Side-chain replacements in an antibody Fv against a RING-type E3 ubiquitin transferase

The target was a RING-type E3 ubiquitin transferase from Halteria grandinella, possibly a single domain of it.

Target sequence: MDDTSSQGTPAWVQRCSIISKYVKIGEEDVACAICYAAFKDGEDTSTLKCKHQFHPDCVKEWFKKKAICPVCRASARY

Starting Fv, numbered sequentially along each chain: VH: EVKLLESGGGLVKPGGSLKLSCTASGIYIRMLEMSWVRQIPEKRLEWVASINHDSKLYYPDSVAGRFTISRDNVRNILYLQMSSLRSEDTALYYCARGIFRDYWGQGTLVTVSS VL: DIVMTQAAFSNPVTLGTSASISCRSTKSVENSDGDEWFYWYLQKPGQSPQLLIYQADVLASGVPNRFSSSGSGTDFTLRISRVEAEDVGVYYCAQTVELPLTFGGGTKLEIK

In silico complex, binder last:
Amino acid sequence: MDDTSSQGTPAWVQRCSIISKYVKIGEEDVACAICYAAFKDGEDTSTLKCKHQFHPDCVKEWFKKKAICPVCRASARY
Amino acid sequence: EVKLLESGGGLVKPGGSLKLSCTASGIYIRMLEMSWVRQIPEKRLEWVASINHDSKLYYPDSVAGRFTISRDNVRNILYLQMSSLRSEDTALYYCARGIFRDYWGQGTLVTVSS
Amino acid sequence: DIVMTQAAFSNPVTLGTSASISCRSTKSVENSDGDEWFYWYLQKPGQSPQLLIYQADVLASGVPNRFSSSGSGTDFTLRISRVEAEDVGVYYCAQTVELPLTFGGGTKLEIK
Repeated sequence: MDDTSSQGTPAWVQRCSIISKYVKIGEEDVACAICYAAFKDGEDTSTLKCKHQFHPDCVKEWFKKKAICPVCRASARY
Repeated sequence: EVKLLESGGGLVKPGGSLKLSCTASGIYIRMLEMSWVRQIPEKRLEWVASINHDSKLYYPDSVAGRFTISRDNVRNILYLQMSSLRSEDTALYYCARGIFRDYWGQGTLVTVSS
Repeated sequence: DIVMTQAAFSNPVTLGTSASISCRSTKSVENSDGDEWFYWYLQKPGQSPQLLIYQADVLASGVPNRFSSSGSGTDFTLRISRVEAEDVGVYYCAQTVELPLTFGGGTKLEIK
């Protein structure tokens, strides 16, 4: 696992999600549930263990406070 | 910018039915928990219904069997179908987003009176 | 059902001084994971409720840090330092640790 990024992301935030490239399949948009903007094909997404997806920067800001998924209430801590 | 706009309130007789709408923009409601909460003017708040991210439905006993929450994910509209209305259902009905109810619309007034 | 109890009125406060609003629940709002599913909302005159605090002590976005909440389990206190005229309204506590979701009866903050 990479260490904290140049933006000072806490290590436990990095361990709470998996970053991967979004691949758009079909016509329906999938959106970040924090900022509500649709993902673009090929952009990075953070996926929590509960499988909900967010923009990496959105997750970083959200989890500075508490590690709770804003969609389903699941704890995001490992 | 997120907007939630409730509509469909009005005057109805006891035993009647009414369908409320909450039109959402700036968010996709299909991926969020959404709730209806009502308020007797300048009095307490009462939770009425929720639909979670998996579209499971939740109600308190006071409205179970009489109210149905639903949503149209294509039109991005949340609904509350109310039936067998009673005078104690008179309230301002808000829709609210998310598991923390961190954004509320302005409400639509339902009056149940003989 | 978890009953959330608040006094209907706070003691009137002078602008620029501190205020406290209390909430008590009939059952702990802490779940088995140690998370407290407890909230404070403000309803200003003529407006819809707005979230102030979630998860017992986390300020919602845009809420000034002169608001804070303390307590645990069944007993919580909202503190407002340096009360401003815009703070007038009714403050509600709420819990979502179990269904039905319940709100306190509200405490009206008054300025002397």

All structures and binding outcomes here were predicted computationally, and none was measured experimentally.

Modeling suggested that, upon VH L32A, VL D57N and VL S61R, the Fv lost affinity. In the starting design, which remained the parent, VH L32 lay against target Y36 and VL D57 formed a salt bridge with target K66, while VL S61 had no stable contact. The variant could not be placed reliably, but trimming the leucine or neutralizing the aspartate could explain the loss.

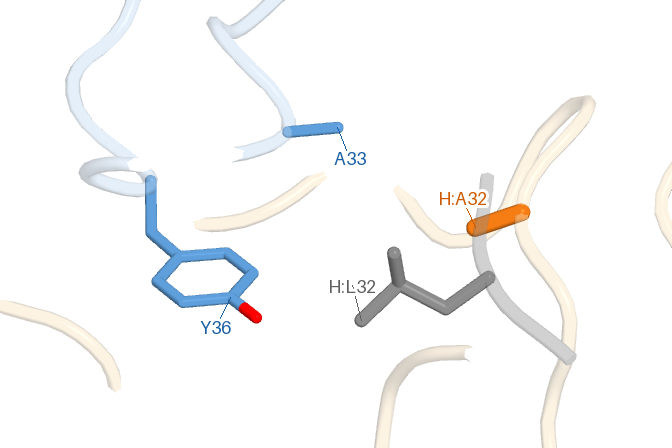
VH L32A beside target A33 and Y36, with the old side chain gray, the new one orange and target residues blue. Throughout, dashed lines are the polar contacts of just the one model drawn; the text counts only contacts that most of the models share.

With VH R30Y and VH I99Y, the predicted hold on the target loosened greatly. VH R30 had hydrogen-bonded to the backbone of target D29, and VH I99 had rested against target P70 and R73. No dependable pose emerged, so I can only suspect that the hydrogen bond was lost or that a ring was too bulky at VH position 99.

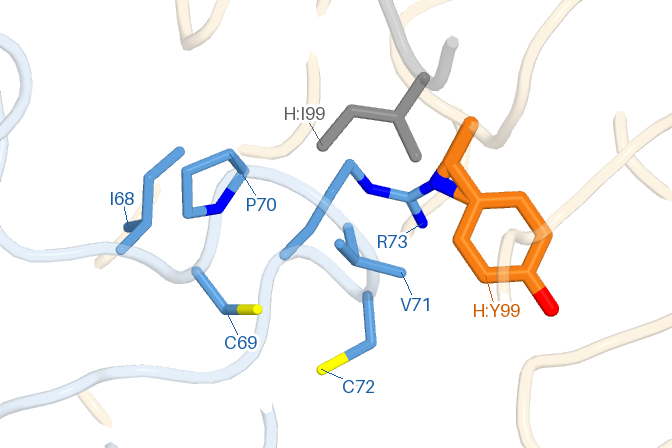
VH I99Y with target residues I68 through R73.

The computed effect of VH M31Q and VH R101Q on binding was favorable, and this variant became the parent. VH R101 had sat near target R73, whereas the glutamine made no persistent contact. VH Q31, like the methionine, only grazed the target. Relief of repulsion between the arginines seemed the likeliest reason, although neither replacement was tested alone.

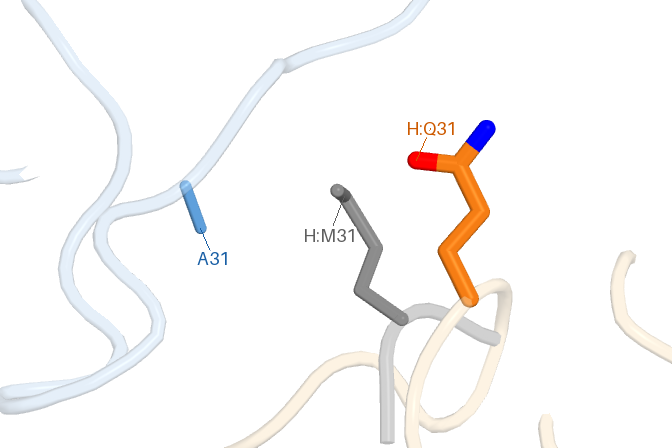
VH M31Q beside target A31.

Following VH Y28L and VL Y54I, the modeled complex showed severely impaired binding. VH Y28 had hydrogen-bonded to target D29 and packed against target D29 and A31; leucine kept only the packing with the aspartate. The VL framework replacement traded a glancing contact with target W62 for one with target K66. New hydrogen bonds, from the VH I99 backbone to target R73 and from VH D102 to target Y36, apparently did not compensate.

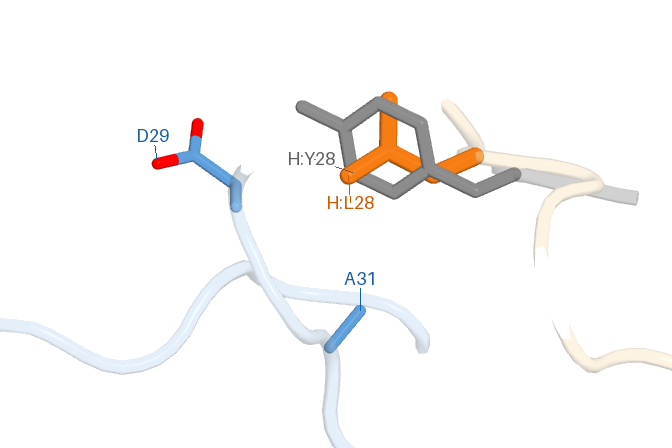
VH Y28L beside target D29 and A31.

The variant carrying VH E33Y, VH I99T and VL D57Y was predicted to reduce affinity sharply. It removed the carboxylates paired with target R73 and K66, and put a smaller, polar residue where isoleucine had met target P70. Its placement was uncertain, but losing charge complementarity with these basic residues was a plausible cause.

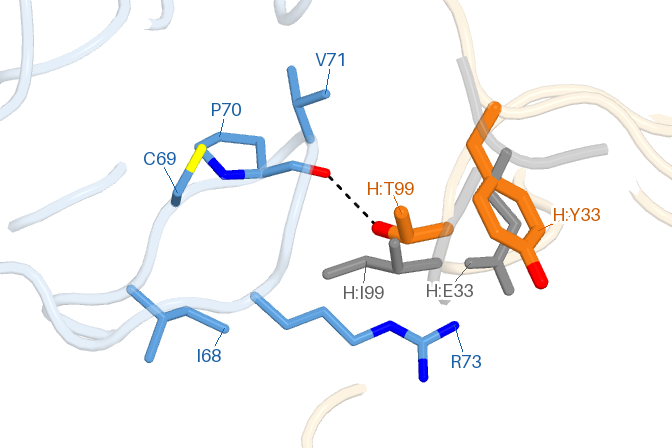
VH I99T and VH E33Y with target I68, C69, P70, V71 and R73.

Where VH Y28F, VH H53Y and VH R97K were made, predicted affinity climbed, and all three passed into the new parent. VH Y53 kept the histidine's contacts with target V71 and C72 and also reached target H52. VH F28 still lay against target D29 and A31 without the hydrogen bond, and VH K97 preserved the hydrogen bond and packing with target Y36. Elsewhere, VH V2 met target Y36 and VH Q31 met target V30. Broader packing probably helped, though no single replacement could be credited.

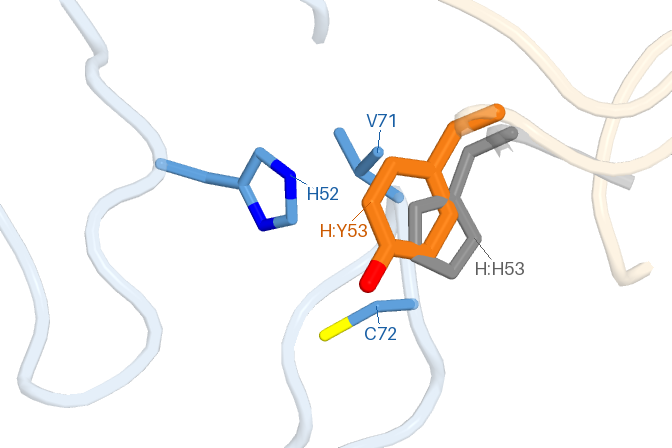
VH H53Y beside target H52, V71 and C72.

Modeling indicated that, upon VH F28L, VH L32T and VH Y53S, the Fv lost much of its affinity. Serine only brushed target H52, V71 and C72, which the tyrosine had covered, and threonine gave up faint contacts with target A33 and Y36. VH L28 still packed against target D29 and A31 and added target V30, so the missing ring at VH position 53 was the most visible suspect.

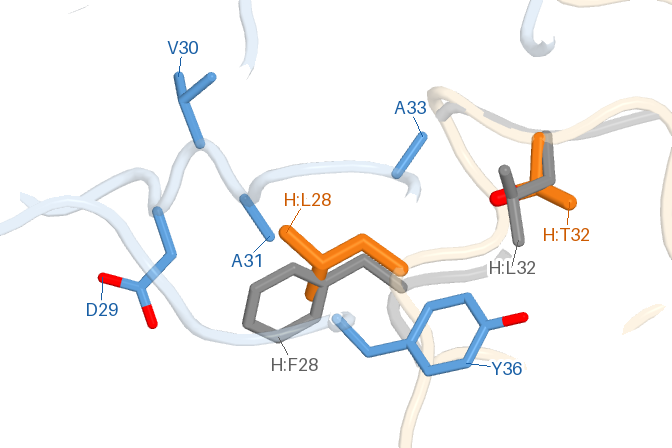
VH F28L and VH L32T with target D29, V30, A31, A33 and Y36.

With VH F28I, VH I99F and VL D35N, the computed grip weakened markedly, and no trustworthy pose remained. VL D35 had only skimmed target I68, whereas both VH residues had been packed against the target. Losing the ring over target A31, or crowding one against target P70 and R73, may have done the damage.

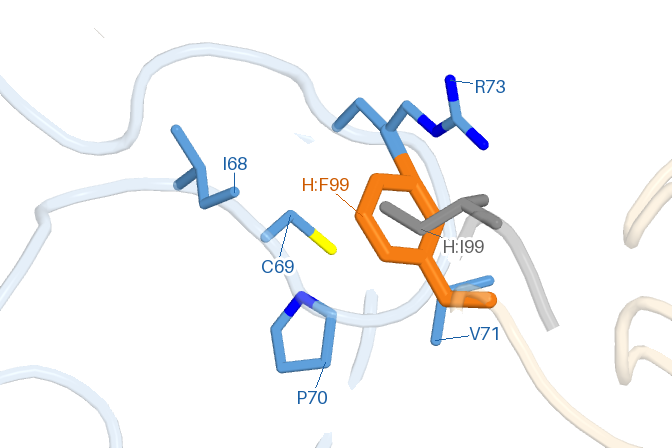
VH I99F with target I68, C69, P70, V71 and R73.

For VH Q31L with VH D102Y, the predicted effect was strongly unfavorable. In this parent, VH Q31 lay against target V30 and A31 and hydrogen-bonded to the latter's backbone, while VH D102 scarcely reached target Y36. A leucine side chain cannot make such a bond, but without a reliable pose that explanation stayed tentative.

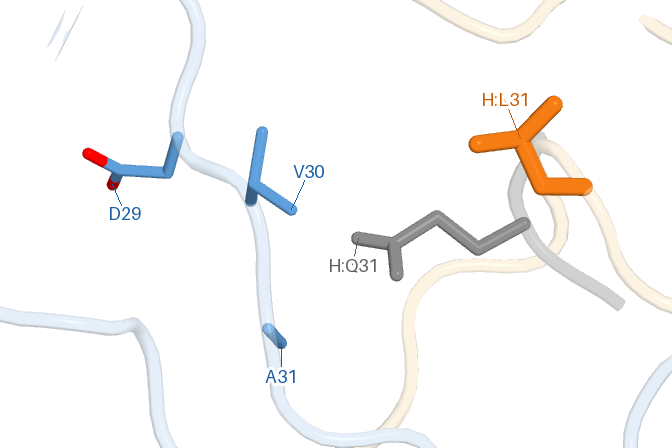
VH Q31L, laid onto the parent's pose, beside target D29, V30 and A31.

Following VH Q31M, VH F100N and VL D35F, modeled binding was much poorer. Methionine kept contact with target A31 but lost the hydrogen bond and the contact with target V30. VH F100 had packed against target W62 and I68, whereas asparagine merely grazed the tryptophan. VL F35 gained packing with target K66, I68 and R77, seemingly too little to offset those losses.

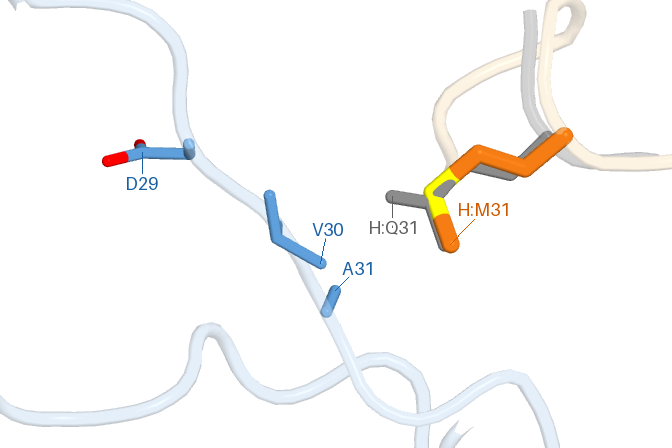
VH Q31M beside target D29, V30 and A31.

The combination of VH Q31D, VH L32Q and VL N31D was computed to be strongly affinity-reducing. VH L32 had lightly touched target A33 and Y36, and VL N31 had no regular partner. The variant's geometry was unresolved, but an aspartate replacing the hydrogen-bonding VH Q31 might have been unwelcome near the acidic target E28 and D29.

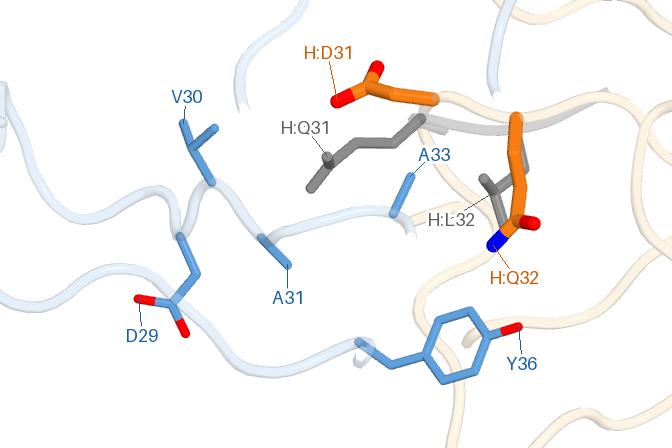
VH Q31D and VH L32Q with target D29, V30, A31, A33 and Y36.

Where VH G26W, VL D35L and VL W37E were introduced, expected affinity fell steeply. The first two positions had made only marginal contacts, but VL W37 had lain against target I68 and R73. Glutamate might attract that arginine, yet it lacks the indole's broad nonpolar face. The pose was too uncertain to confirm this reading.

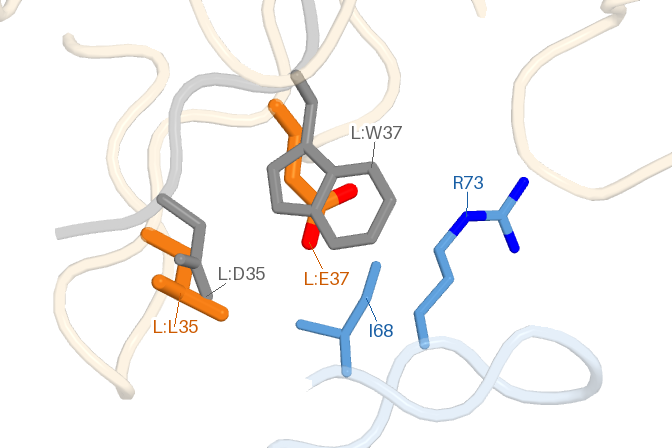
VL D35L and VL W37E beside target I68 and R73.

Modeling suggested that VH Q31D, VH K97R and VL V97A together cost a great deal of affinity. Aspartate lost the glutamine's hold on target V30 and A31 and only brushed target V71. VH R97 engaged target Y36 as lysine had, although VH V2 lost its contact there, and VL position 97 had no stable contact either way. The clearest local loss was thus at VH position 31.

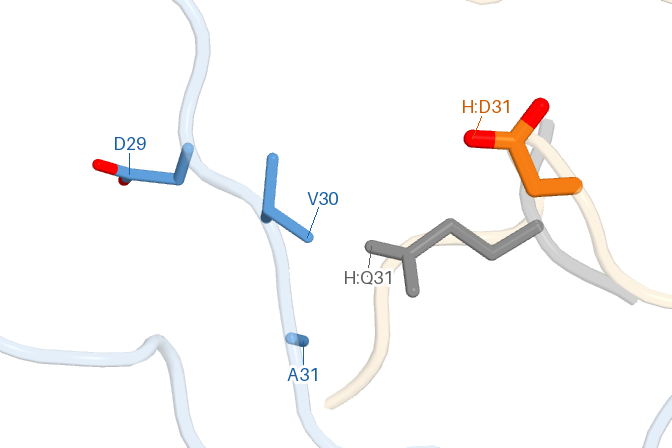
VH Q31D beside target D29, V30 and A31.

With VH Q31L and VL V58I, the predicted hold loosened considerably. Leucine packed against target A31 and A33 but lacked the backbone hydrogen bond. VL I58 retained the contacts with target K65 and K66, while the latter's salt bridge switched from VL D57 to VL D35. Either the missing bond or this rearrangement could have outweighed new packing between VH L32 and target Y36.

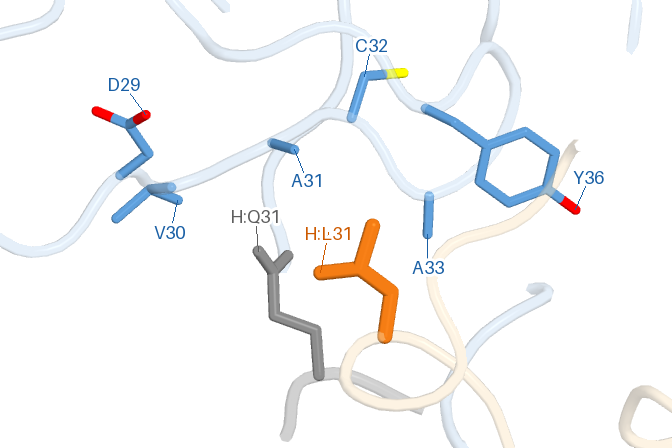
VH Q31L with target D29 through A33 and Y36.

The computed effect of VH G26V, VH L32F and VL Y54R was favorable, and the variant replaced the parent. Glancing contacts became real packing, with VH V26 against target Y36 and VH F32 against target A33 and Y36. VL R54 lay against target W62, as the tyrosine had in the parent, and VH Q31 lost its contact with target V30. Fuller enclosure of target Y36 was a reasonable explanation, though the replacements were not separated.

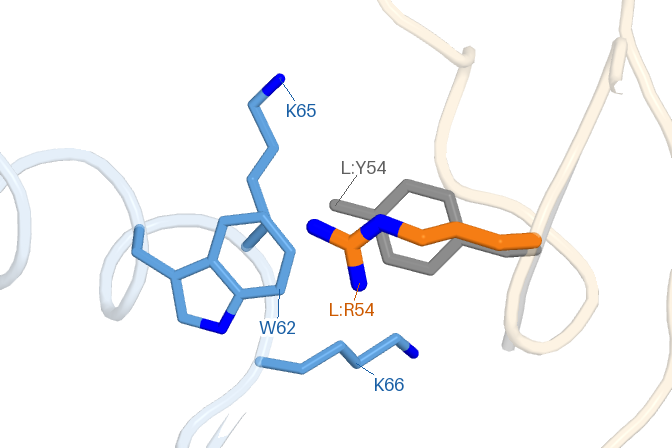
VL Y54R beside target W62, K65 and K66.

That variant was the best overall, with a confidently modeled interface and far better predicted binding than the start. It carried VH G26V, Y28F, M31Q, L32F, H53Y, R97K and R101Q, together with VL Y54R.

Final Fv: VH: EVKLLESGGGLVKPGGSLKLSCTASVIFIRQFEMSWVRQIPEKRLEWVASINYDSKLYYPDSVAGRFTISRDNVRNILYLQMSSLRSEDTALYYCAKGIFQDYWGQGTLVTVSS VL: DIVMTQAAFSNPVTLGTSASISCRSTKSVENSDGDEWFYWYLQKPGQSPQLLIRQADVLASGVPNRFSSSGSGTDFTLRISRVEAEDVGVYYCAQTVELPLTFGGGTKLEIK

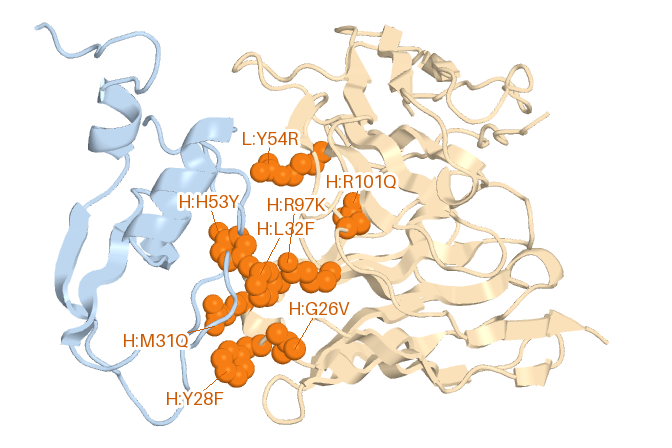
The final complex, with the target pale blue, the Fv pale orange and side chains that differ from the start as orange spheres.

Taken together, the predictions favored surrounding target Y36 with nonpolar side chains at VH positions 2, 26, 27 and 32, plus a hydrogen bond from VH K97. They favored aromatic rings at VH 28 against target D29 and A31, VH 53 against target H52, V71 and C72, VH 100 against target W62, and VL 37 against target I68 and R73. Glutamine was preferred at VH 31, bonding to the target A31 backbone, and isoleucine at VH 99, against target P70. The favored charge pairs were VH R30 with target E28, VH E33 with target R73, and VL D57 with target K66.

The predictions argued against removing those rings or carboxylates, exchanging VH Q31 or VH I99, or placing a positive charge at VH 101 near target R73. An added hydrogen bond from the VH I99 backbone to target R73 was no sign of progress, since it recurred in variants predicted to bind much worse. Because every variant combined replacements, each of these preferences remained an inference.